# Side-chain changes in a minibinder against a DUF3870 domain-containing protein

The starting design was an 88-residue helical minibinder that lay against its target, a DUF3870 domain-containing protein, mainly through helix 3.

Target sequence: MGVTKTVFIAGYARLPQGMAAKHMFESMTITAEIEPKYGVILAADCTLITELGKNFIRQLLRGYSLNDGIEGLIDAVHQSYKGKATSALIAALRDLDHQYHSMHKG

Starting design: DNRILKIASHPDIQEILEKVYLSAKEKHEKPGGKKFSKYYLQYVFVKEFNKYPDIDIEVTEEDIDKLFSILHPIIVKIFDEEDKLKNQ

Predicted complex (target, then binder):
């Protein structure tokens, strides 16, 4: 059959940082190219600062199906990622999952 | 069942399934790759199947879902047993 178009969706999170929340936010954007029939992430990227951190997100997300829900990715982040960005990363993943499933609402 | 067995026995389908298995094995062996989905296997199957425009067997979306409902747990079990042997 013809070429199946992928979709690009983004998950975004901005979390306040303590008492100076106006000037100190932890923010995260995760972008993903998704094959929408099976929910498979074909490519992903994020706003972590280092290339090593970006590559971790690319490898973690690639091949994951959002049709299984997001908890598998959140669990993998908890097991494998230690950093100040963890909460923002998880929140952005949940937003990505929400955007994906909202796309399929009739 | 007879339909799924006929599909799985077709030589071109067996070639496609070998490619699906190898893709799953490569993903399983990468860091963070131990969790893979029936949906991932279905995606790879459809991608490879589309490379066979003259294939002489009909495979529907329902067939693919049934096939990988059977194969996914088998593949997961194979990889789990291989992981246990590596840790001995």
């Amino acid at each position: 059959m013809g070429v199946t178009k992928t979709v690009f969706i983004a998950g975004y999170a901005r979390l306040p940082q303590g008492m100076a929340a106006k000037h100190m936010f932890e923010s995260m954007t995760i972008t993903a190219e998704i094959e929408p029939k099976y929910g498979v992430i074909l490519a992903a990227d994020c706003t972590l600062i280092t290339e090593l951190g970006k590559n971790f997100i690319r490898q973690l997300l690639r091949g994951y199906s959002l049709n299984d829900g997001i908890e598998g990715l959140i669990d993998a982040v908890h097991q494998s990622y230690k950093g100040k960005a963890t909460s923002a990363l998880i929140a952005a993943l949940r937003d990505l999952d929400h955007q994906y499933h909202s796309m399929h609402k009739g | 069942d007879n339909r799924i067995l006929k599909i799985a026995s077709h030589p071109d389908i067996q070639e496609i399934l070998e490619k699906v298995y190898l893709s799953a094995k490569e993903k399983h062996e990468k860091p963070g790759g131990k969790k893979f989905s029936k949906y991932y296997l279905q995606y790879v199957f459809v991608k490879e199947f589309n490379k066979y425009p003259d294939i002489d067997i009909e495979v529907t979306e329902e067939d693919i879902d049934k096939l990988f409902s059977i194969l996914h747990p088998i593949i997961v079990k194979i990889f789990d047993e291989e992981d246990k042997l590596k840790n001995q």

On binder helix 3, Tyr39 rested against target Tyr38, Ser65, Asn67 and Asp68, while Tyr43 covered target Glu35, Tyr38, Val40 and Leu42. Binder Gln42 and Val46 also met target Tyr38, and binder Tyr40 met target Gly63. Around this center, binder Lys27 hydrogen-bonded to the backbone of target Arg62, binder Ser37 hydrogen-bonded to target Asp68, and binder Glu61 formed a salt bridge with target Lys37.

All structures and effects on binding described here were computed, not measured. Each round mutated the template, meaning the best design up to that point, and was judged against it.

## Round 1: G33L

G33L made predicted binding stronger. Gly33, in the binder loop before helix 3, had made no lasting contact, whereas leucine reached target Leu60 and Tyr64. Covering these hydrophobic side chains with an aliphatic one probably explained the gain, and the variant became the template.

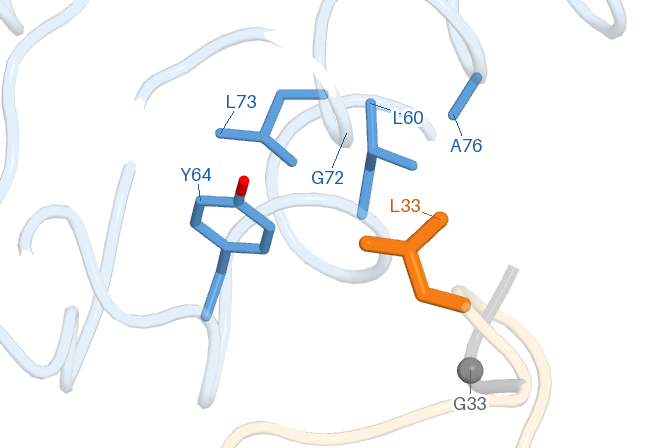
G33L near target Leu60, Tyr64 and Ala76, with the old side chain in gray, the new one in orange and target residues in blue. Each close-up shows one of several predicted models, with close polar atoms joined by dashes; the text counts only contacts that most of the models share.

## Round 2: Y39N/Y43E

With Y39N/Y43E, predicted binding was far weaker, and the template was kept. The helix 3 tyrosines had spread over target Tyr38 and its surroundings, and without them the binder could not be placed reliably. Smaller polar side chains presumably could not replace the broad rings, though the pair did not reveal each mutation's share.

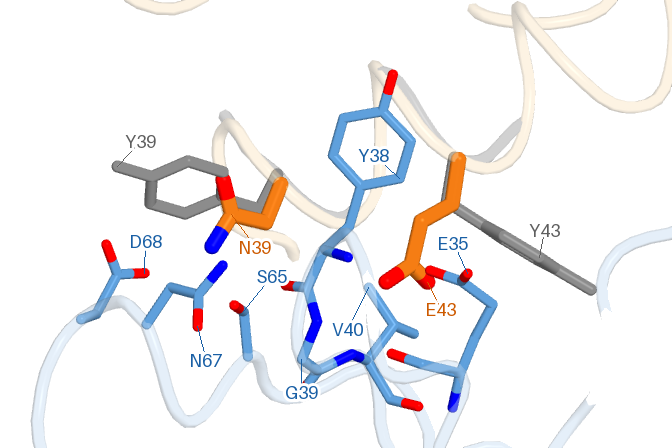
Y39N/Y43E laid onto the earlier design's pose, near target Glu35, Tyr38, Val40, Ser65 and Asp68.

## Round 3: V46I/E61K

V46I/E61K was expected to reduce affinity and was dropped. On binder helix 3, Ile46 kept valine's contact with target Tyr38 and added target Val3. On helix 4, Lys61 still lay against target Lys37, but the salt bridge was gone. Replacing an attractive pair with like charges plausibly outweighed any benefit from the extra packing.

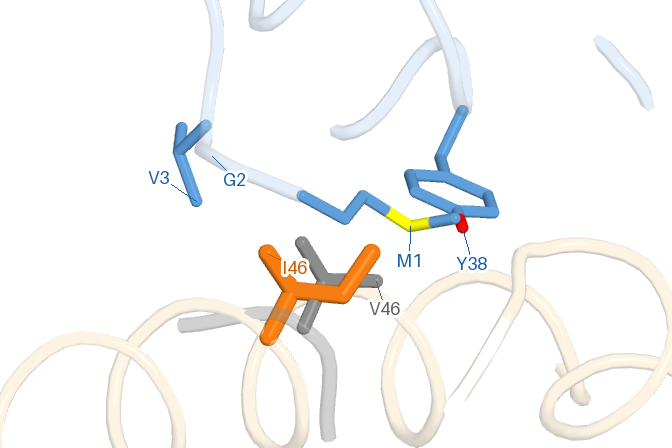
V46I beside target Met1, Gly2, Val3 and Tyr38.

## Round 4: K27R/Y39F/E61R

Predicted binding weakened with K27R/Y39F/E61R, so the template stood. Binder Phe39 retained all of the tyrosine's partners. Arg27, on helix 2, stayed against target Gly63 without the hydrogen bond to the Arg62 backbone, and binder Arg61 could not form the salt bridge to target Lys37. The lost polar interactions were likely causes, but no mutation was isolated.

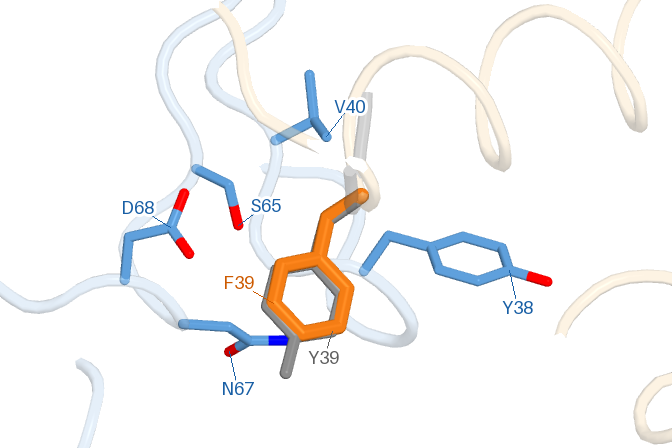
Y39F among target Tyr38, Val40, Ser65, Asn67 and Asp68.

## Round 5: Y43R

Y43R alone was expected to reduce affinity sharply and was rejected. Binder Tyr43 had covered a largely hydrophobic patch that included target Tyr38, Val40 and Leu42, and the arginine variant gave no trustworthy model of the complex. Although target Glu35 offered an opposite charge, the site appeared to need the ring more than a possible ion pair.

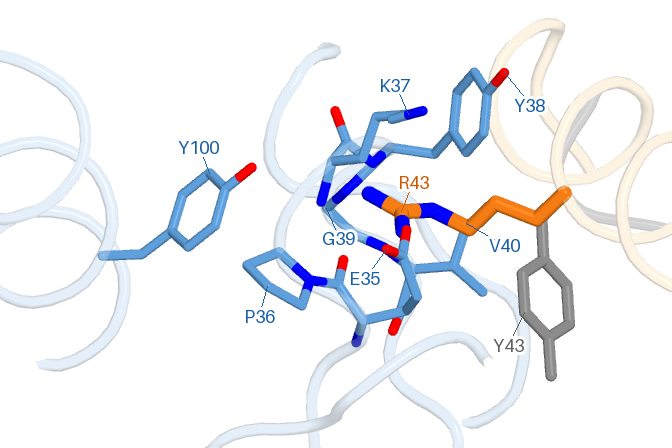
Y43R superimposed on the earlier design's pose, near target Glu35, Lys37, Tyr38 and Val40.

## Round 6: K27R/E61R

K27R/E61R gave weaker predicted binding and was set aside. Here binder Arg27 preserved both the hydrogen bond to the target Arg62 backbone and the contact with Gly63, while binder Arg61 again lacked the salt bridge to target Lys37. This pointed toward charge reversal at position 61, and showed that the pair was unfavorable even without Y39F.

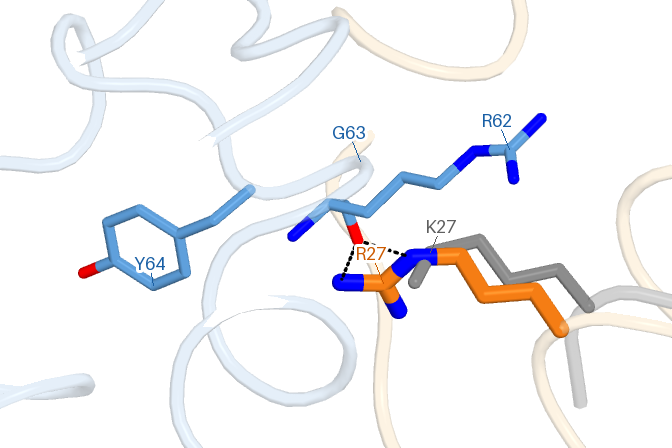
K27R next to target Arg62, Gly63 and Tyr64.

## Round 7: K27L/G32P/N50E

K27L/G32P/N50E was expected to enhance affinity, and all three mutations entered the template. Binder Leu27 gave up lysine's hydrogen bond but remained against target Gly63. In the loop, Pro32 settled onto target Gln59 and Leu60, where glycine had only grazed Gln59. On helix 3, Glu50 replaced asparagine's marginal contacts by meeting target Val3 and hydrogen-bonding to Thr4, including its backbone.

Elsewhere, binder Glu26 gained a salt bridge to target Arg62, and binder Tyr40 and Val59 reached target Val40 and Met1, respectively. Proline may have stiffened the loop while adding nonpolar surface, but the credit belonged to the set.

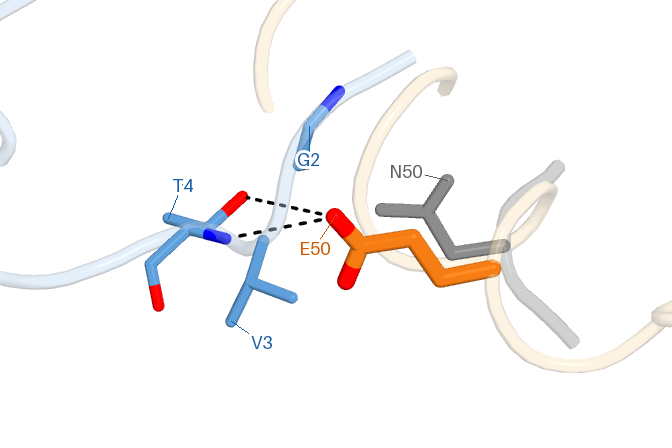
N50E alongside target Gly2, Val3 and Thr4.

## Round 8: E50H

E50H weakened predicted binding and was not kept. Binder His50 contacted target Gly2 and hydrogen-bonded to its backbone, replacing glutamate's interactions with Val3 and Thr4. Binder Tyr43 also lost target Thr4, and binder Val59 lost target Met1. The imidazole ring may have fitted the target's N-terminal segment less well.

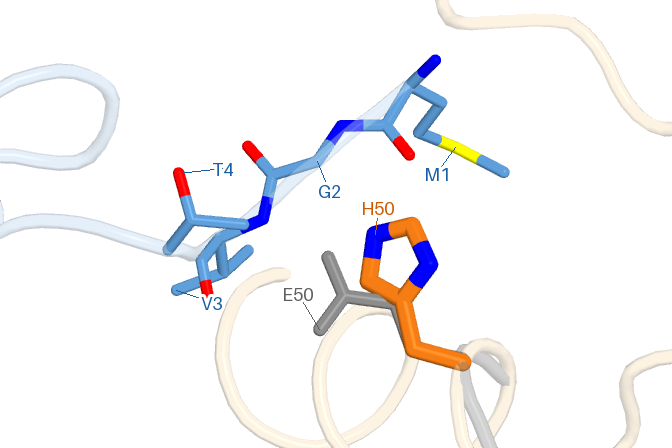
E50H with target Met1, Gly2, Val3 and Thr4.

## Round 9: E50I

After E50I, predicted binding was essentially unchanged, and the template retained Glu50. Binder Ile50 only brushed target Met1 and Gly2, and the same neighboring contacts disappeared as with histidine. However, binder Val46 gained target Gly2 and Val3, perhaps in compensation. Glutamate's hydrogen bonds thus seemed dispensable, and their loss alone could not explain the histidine result.

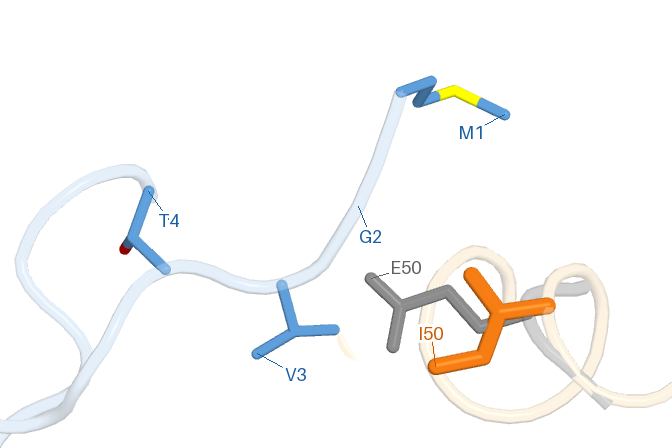
E50I near the target segment from Met1 to Thr4.

## Round 10: P31S/I64V

P31S/I64V strengthened predicted binding and was carried forward. In the binder loop, Ser31 remained at the fringe of target Gln59, now also skimming Leu60. On helix 4, Val64 met target Met1 just as isoleucine had. These local contacts did not explain the gain.

A small repositioning may have contributed: binder Leu27, Tyr43 and Val46 gained target Arg62, Val3 and Gly2, respectively, and binder Lys30 no longer sat near the like-charged target Arg62. Against that, binder Tyr40 lost target Val40, and binder Tyr43 lost target Thr4.

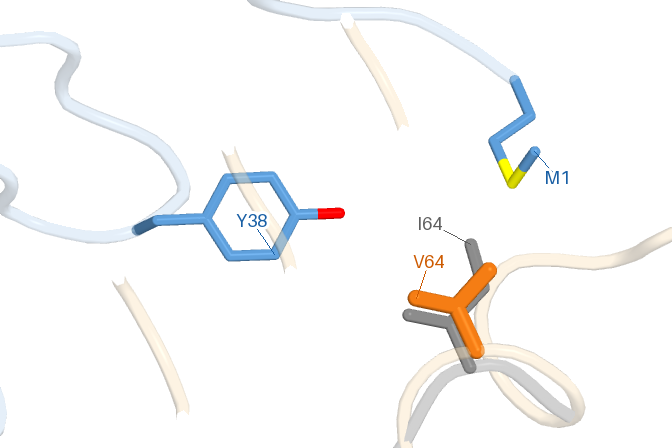
I64V beside target Met1 and Tyr38.

## Round 11: L33W/Y39N

L33W/Y39N was expected to reduce affinity, leaving the template as it was. Binder Trp33 kept target Leu60 and Tyr64, exchanged Ala76 for Gly63 and hydrogen-bonded to the Leu60 backbone, while binder Pro32 lost target Phe56. Binder Asn39 hydrogen-bonded to target Ser65 and Asp68 but gave up the ring's packing against Asn67 and Asp68. The new hydrogen bonds apparently did not repay a smaller side chain at 39, a bulkier one at 33, or both.

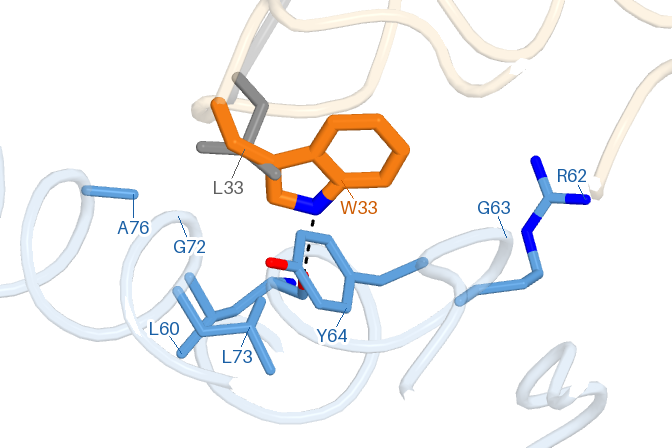
L33W among target Leu60, Gly63, Tyr64 and Ala76.

## Round 12: L27K/P32L/E61I

Predicted binding was much weaker for L27K/P32L/E61I, which was discarded. Binder Lys27 lost leucine's contact with target Arg62, and binder Leu32 kept target Phe56 and Leu60 but not Gln59. Uncharged Ile61 scarcely reached target Lys37, and binder Glu26 no longer paired with target Arg62. Losing salt bridges on both flanks of helix 3 may have accounted for the size of the drop.

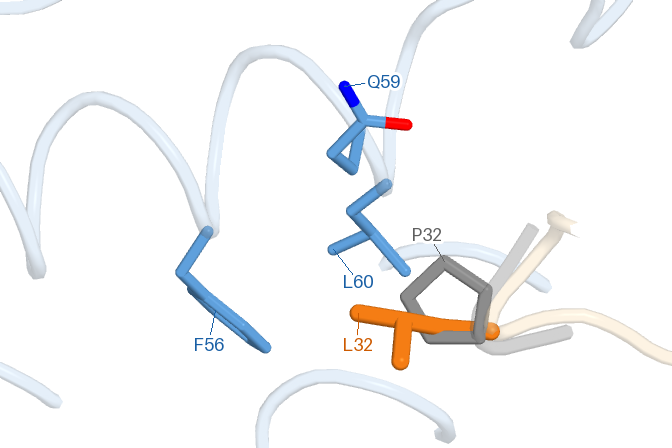
P32L next to target Phe56, Gln59 and Leu60.

## Round 13: S31K/Y40F

S31K/Y40F was expected to reduce affinity greatly and was not adopted. Binder Lys31 made no persistent contact, and Phe40 met target Gly63 as tyrosine had. The larger changes were indirect: binder Glu26 and Leu27 lost their hold on the target's Arg62 and Gly63 loop, although binder Asp65 gained polar interactions with target Lys37 and Tyr38. Either the added positive charge or the missing hydroxyl could have unsettled helix 2.

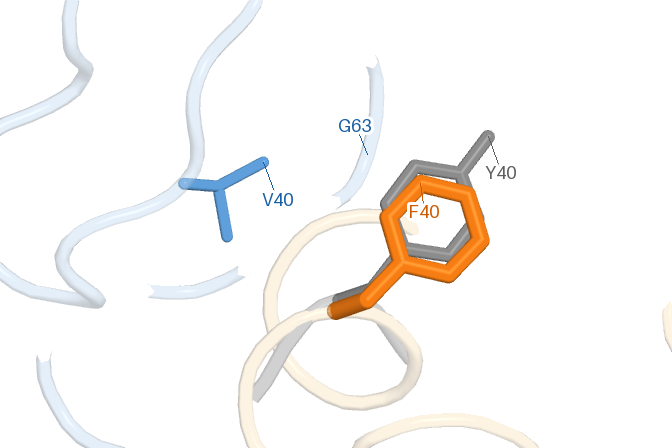
Y40F with target Val40 and Gly63.

## Round 14: Q42R/E61F

With Q42R/E61F, predicted binding was weaker, and neither mutation was retained. Binder Arg42 still met target Tyr38 but brought a positive charge near Lys37. Binder Phe61 lay against target Met1 and Gly2, without the Lys37 salt bridge. Contacts also shifted farther away, where binder Glu26 lost target Arg62. Both mutations probably made the surroundings of target Lys37 less favorable.

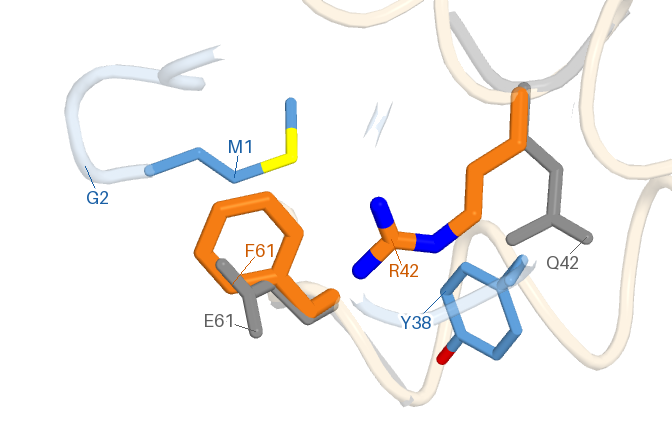
Q42R/E61F near target Met1, Gly2 and Tyr38, with the old binder laid onto the new pose.

## Round 15: Q42E/E50D

Q42E/E50D left predicted binding about the same, so the template did not change. Binder Glu42, similar in shape to glutamine, kept target Tyr38. In the template, Glu50 now touched target Gly2 and hydrogen-bonded to the Val3 backbone, whereas the shorter Asp50 hardly reached either. Binder Glu61 lost its packing against target Lys37 but kept the salt bridge. Again, a hydrogen bond from position 50 appeared optional.

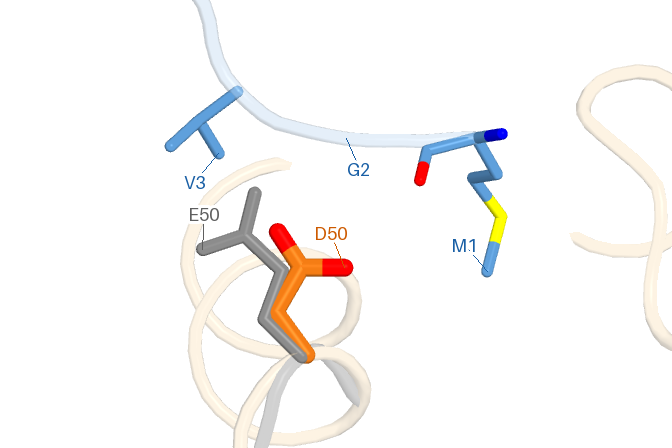
E50D beside target Met1, Gly2 and Val3.

## Round 16: Q42Y/F45L

Q42Y/F45L made predicted binding far weaker and was rejected. On binder helix 3, Tyr42 lost glutamine's contact with target Tyr38, and Leu45 lost phenylalanine's faint contact with target Met1. Binder Ser37 switched its hydrogen bonding from target Asp68 to the Gly63 backbone, and binder Tyr39 lost target Ser65. Extra bulk at 42 or altered packing within the binder at 45 may have shifted the whole pose.

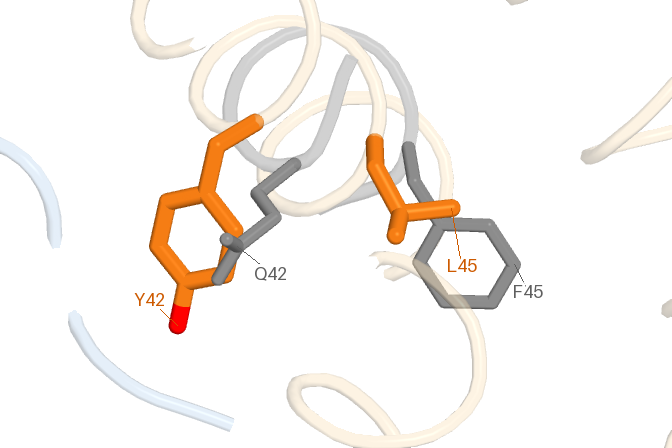
Q42Y/F45L with the old binder laid onto the new pose and no target residue close enough to draw.

## Round 17: F36V/E61D

F36V/E61D was expected to enhance affinity, and the variant became the template. Neither phenylalanine nor valine at binder loop position 36 engaged the target consistently. Binder Asp61 kept the contact with target Met1 and the salt bridge to Lys37, though it no longer packed against that lysine. The contacts did not explain the improvement, which could have come from either mutation.

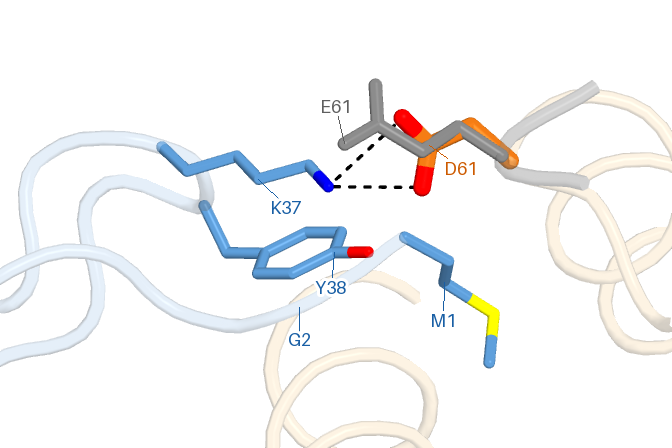
E61D near target Met1, Gly2, Lys37 and Tyr38.

## The resulting design: K27L/P31S/G32P/G33L/F36V/N50E/E61D/I64V

The round 17 variant was the best overall, with a confidently modelled interface and far stronger predicted binding than the starting design.

Final design: DNRILKIASHPDIQEILEKVYLSAKELHEKSPLKKVSKYYLQYVFVKEFEKYPDIDIEVTDEDVDKLFSILHPIIVKIFDEEDKLKNQ

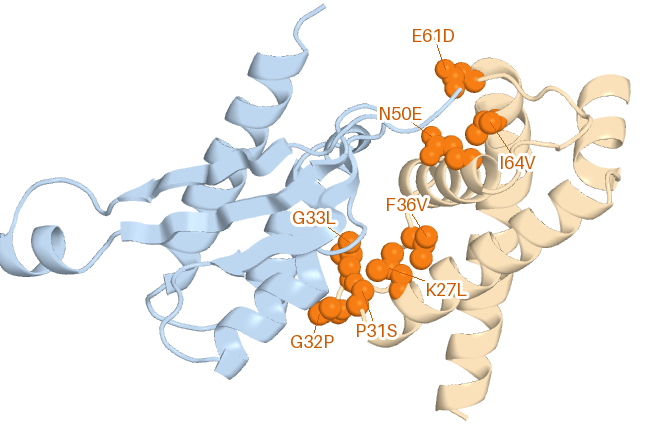
The final complex, with the target in pale blue, the binder in pale orange and side chains that differ from the start as orange spheres.

## What the predictions favor against this target

The predictions favored an aromatic center on binder helix 3, with Tyr39 and Tyr43 covering target Tyr38 and its neighbors, supported by Tyr40 and Val46. Both variants with a charge at binder position 43 fared very poorly, and both containing Asn39 lost ground. Position 42 accommodated glutamine or glutamate, while combinations containing arginine or tyrosine were disfavored.

Beside this center, the models favored moderately sized nonpolar side chains: binder Leu27 against target Arg62 and Gly63, and binder Pro32 and Leu33 over target Phe56, Leu60 and Tyr64. Only Leu33 had its benefit isolated. The target's N-terminal segment was covered mainly by binder Val46, Phe49, Val59 and Val64, and nearby position 50 tolerated glutamate, aspartate or isoleucine better than histidine.

Finally, the predictions favored acidic side chains opposite the target's basic ones, with binder Glu26 facing target Arg62 and aspartate or glutamate at binder position 61 facing target Lys37. Every variant that removed the acid at 61 had weaker predicted binding, although each also carried other mutations. On that evidence, basic and hydrophobic replacements there were the ones to avoid.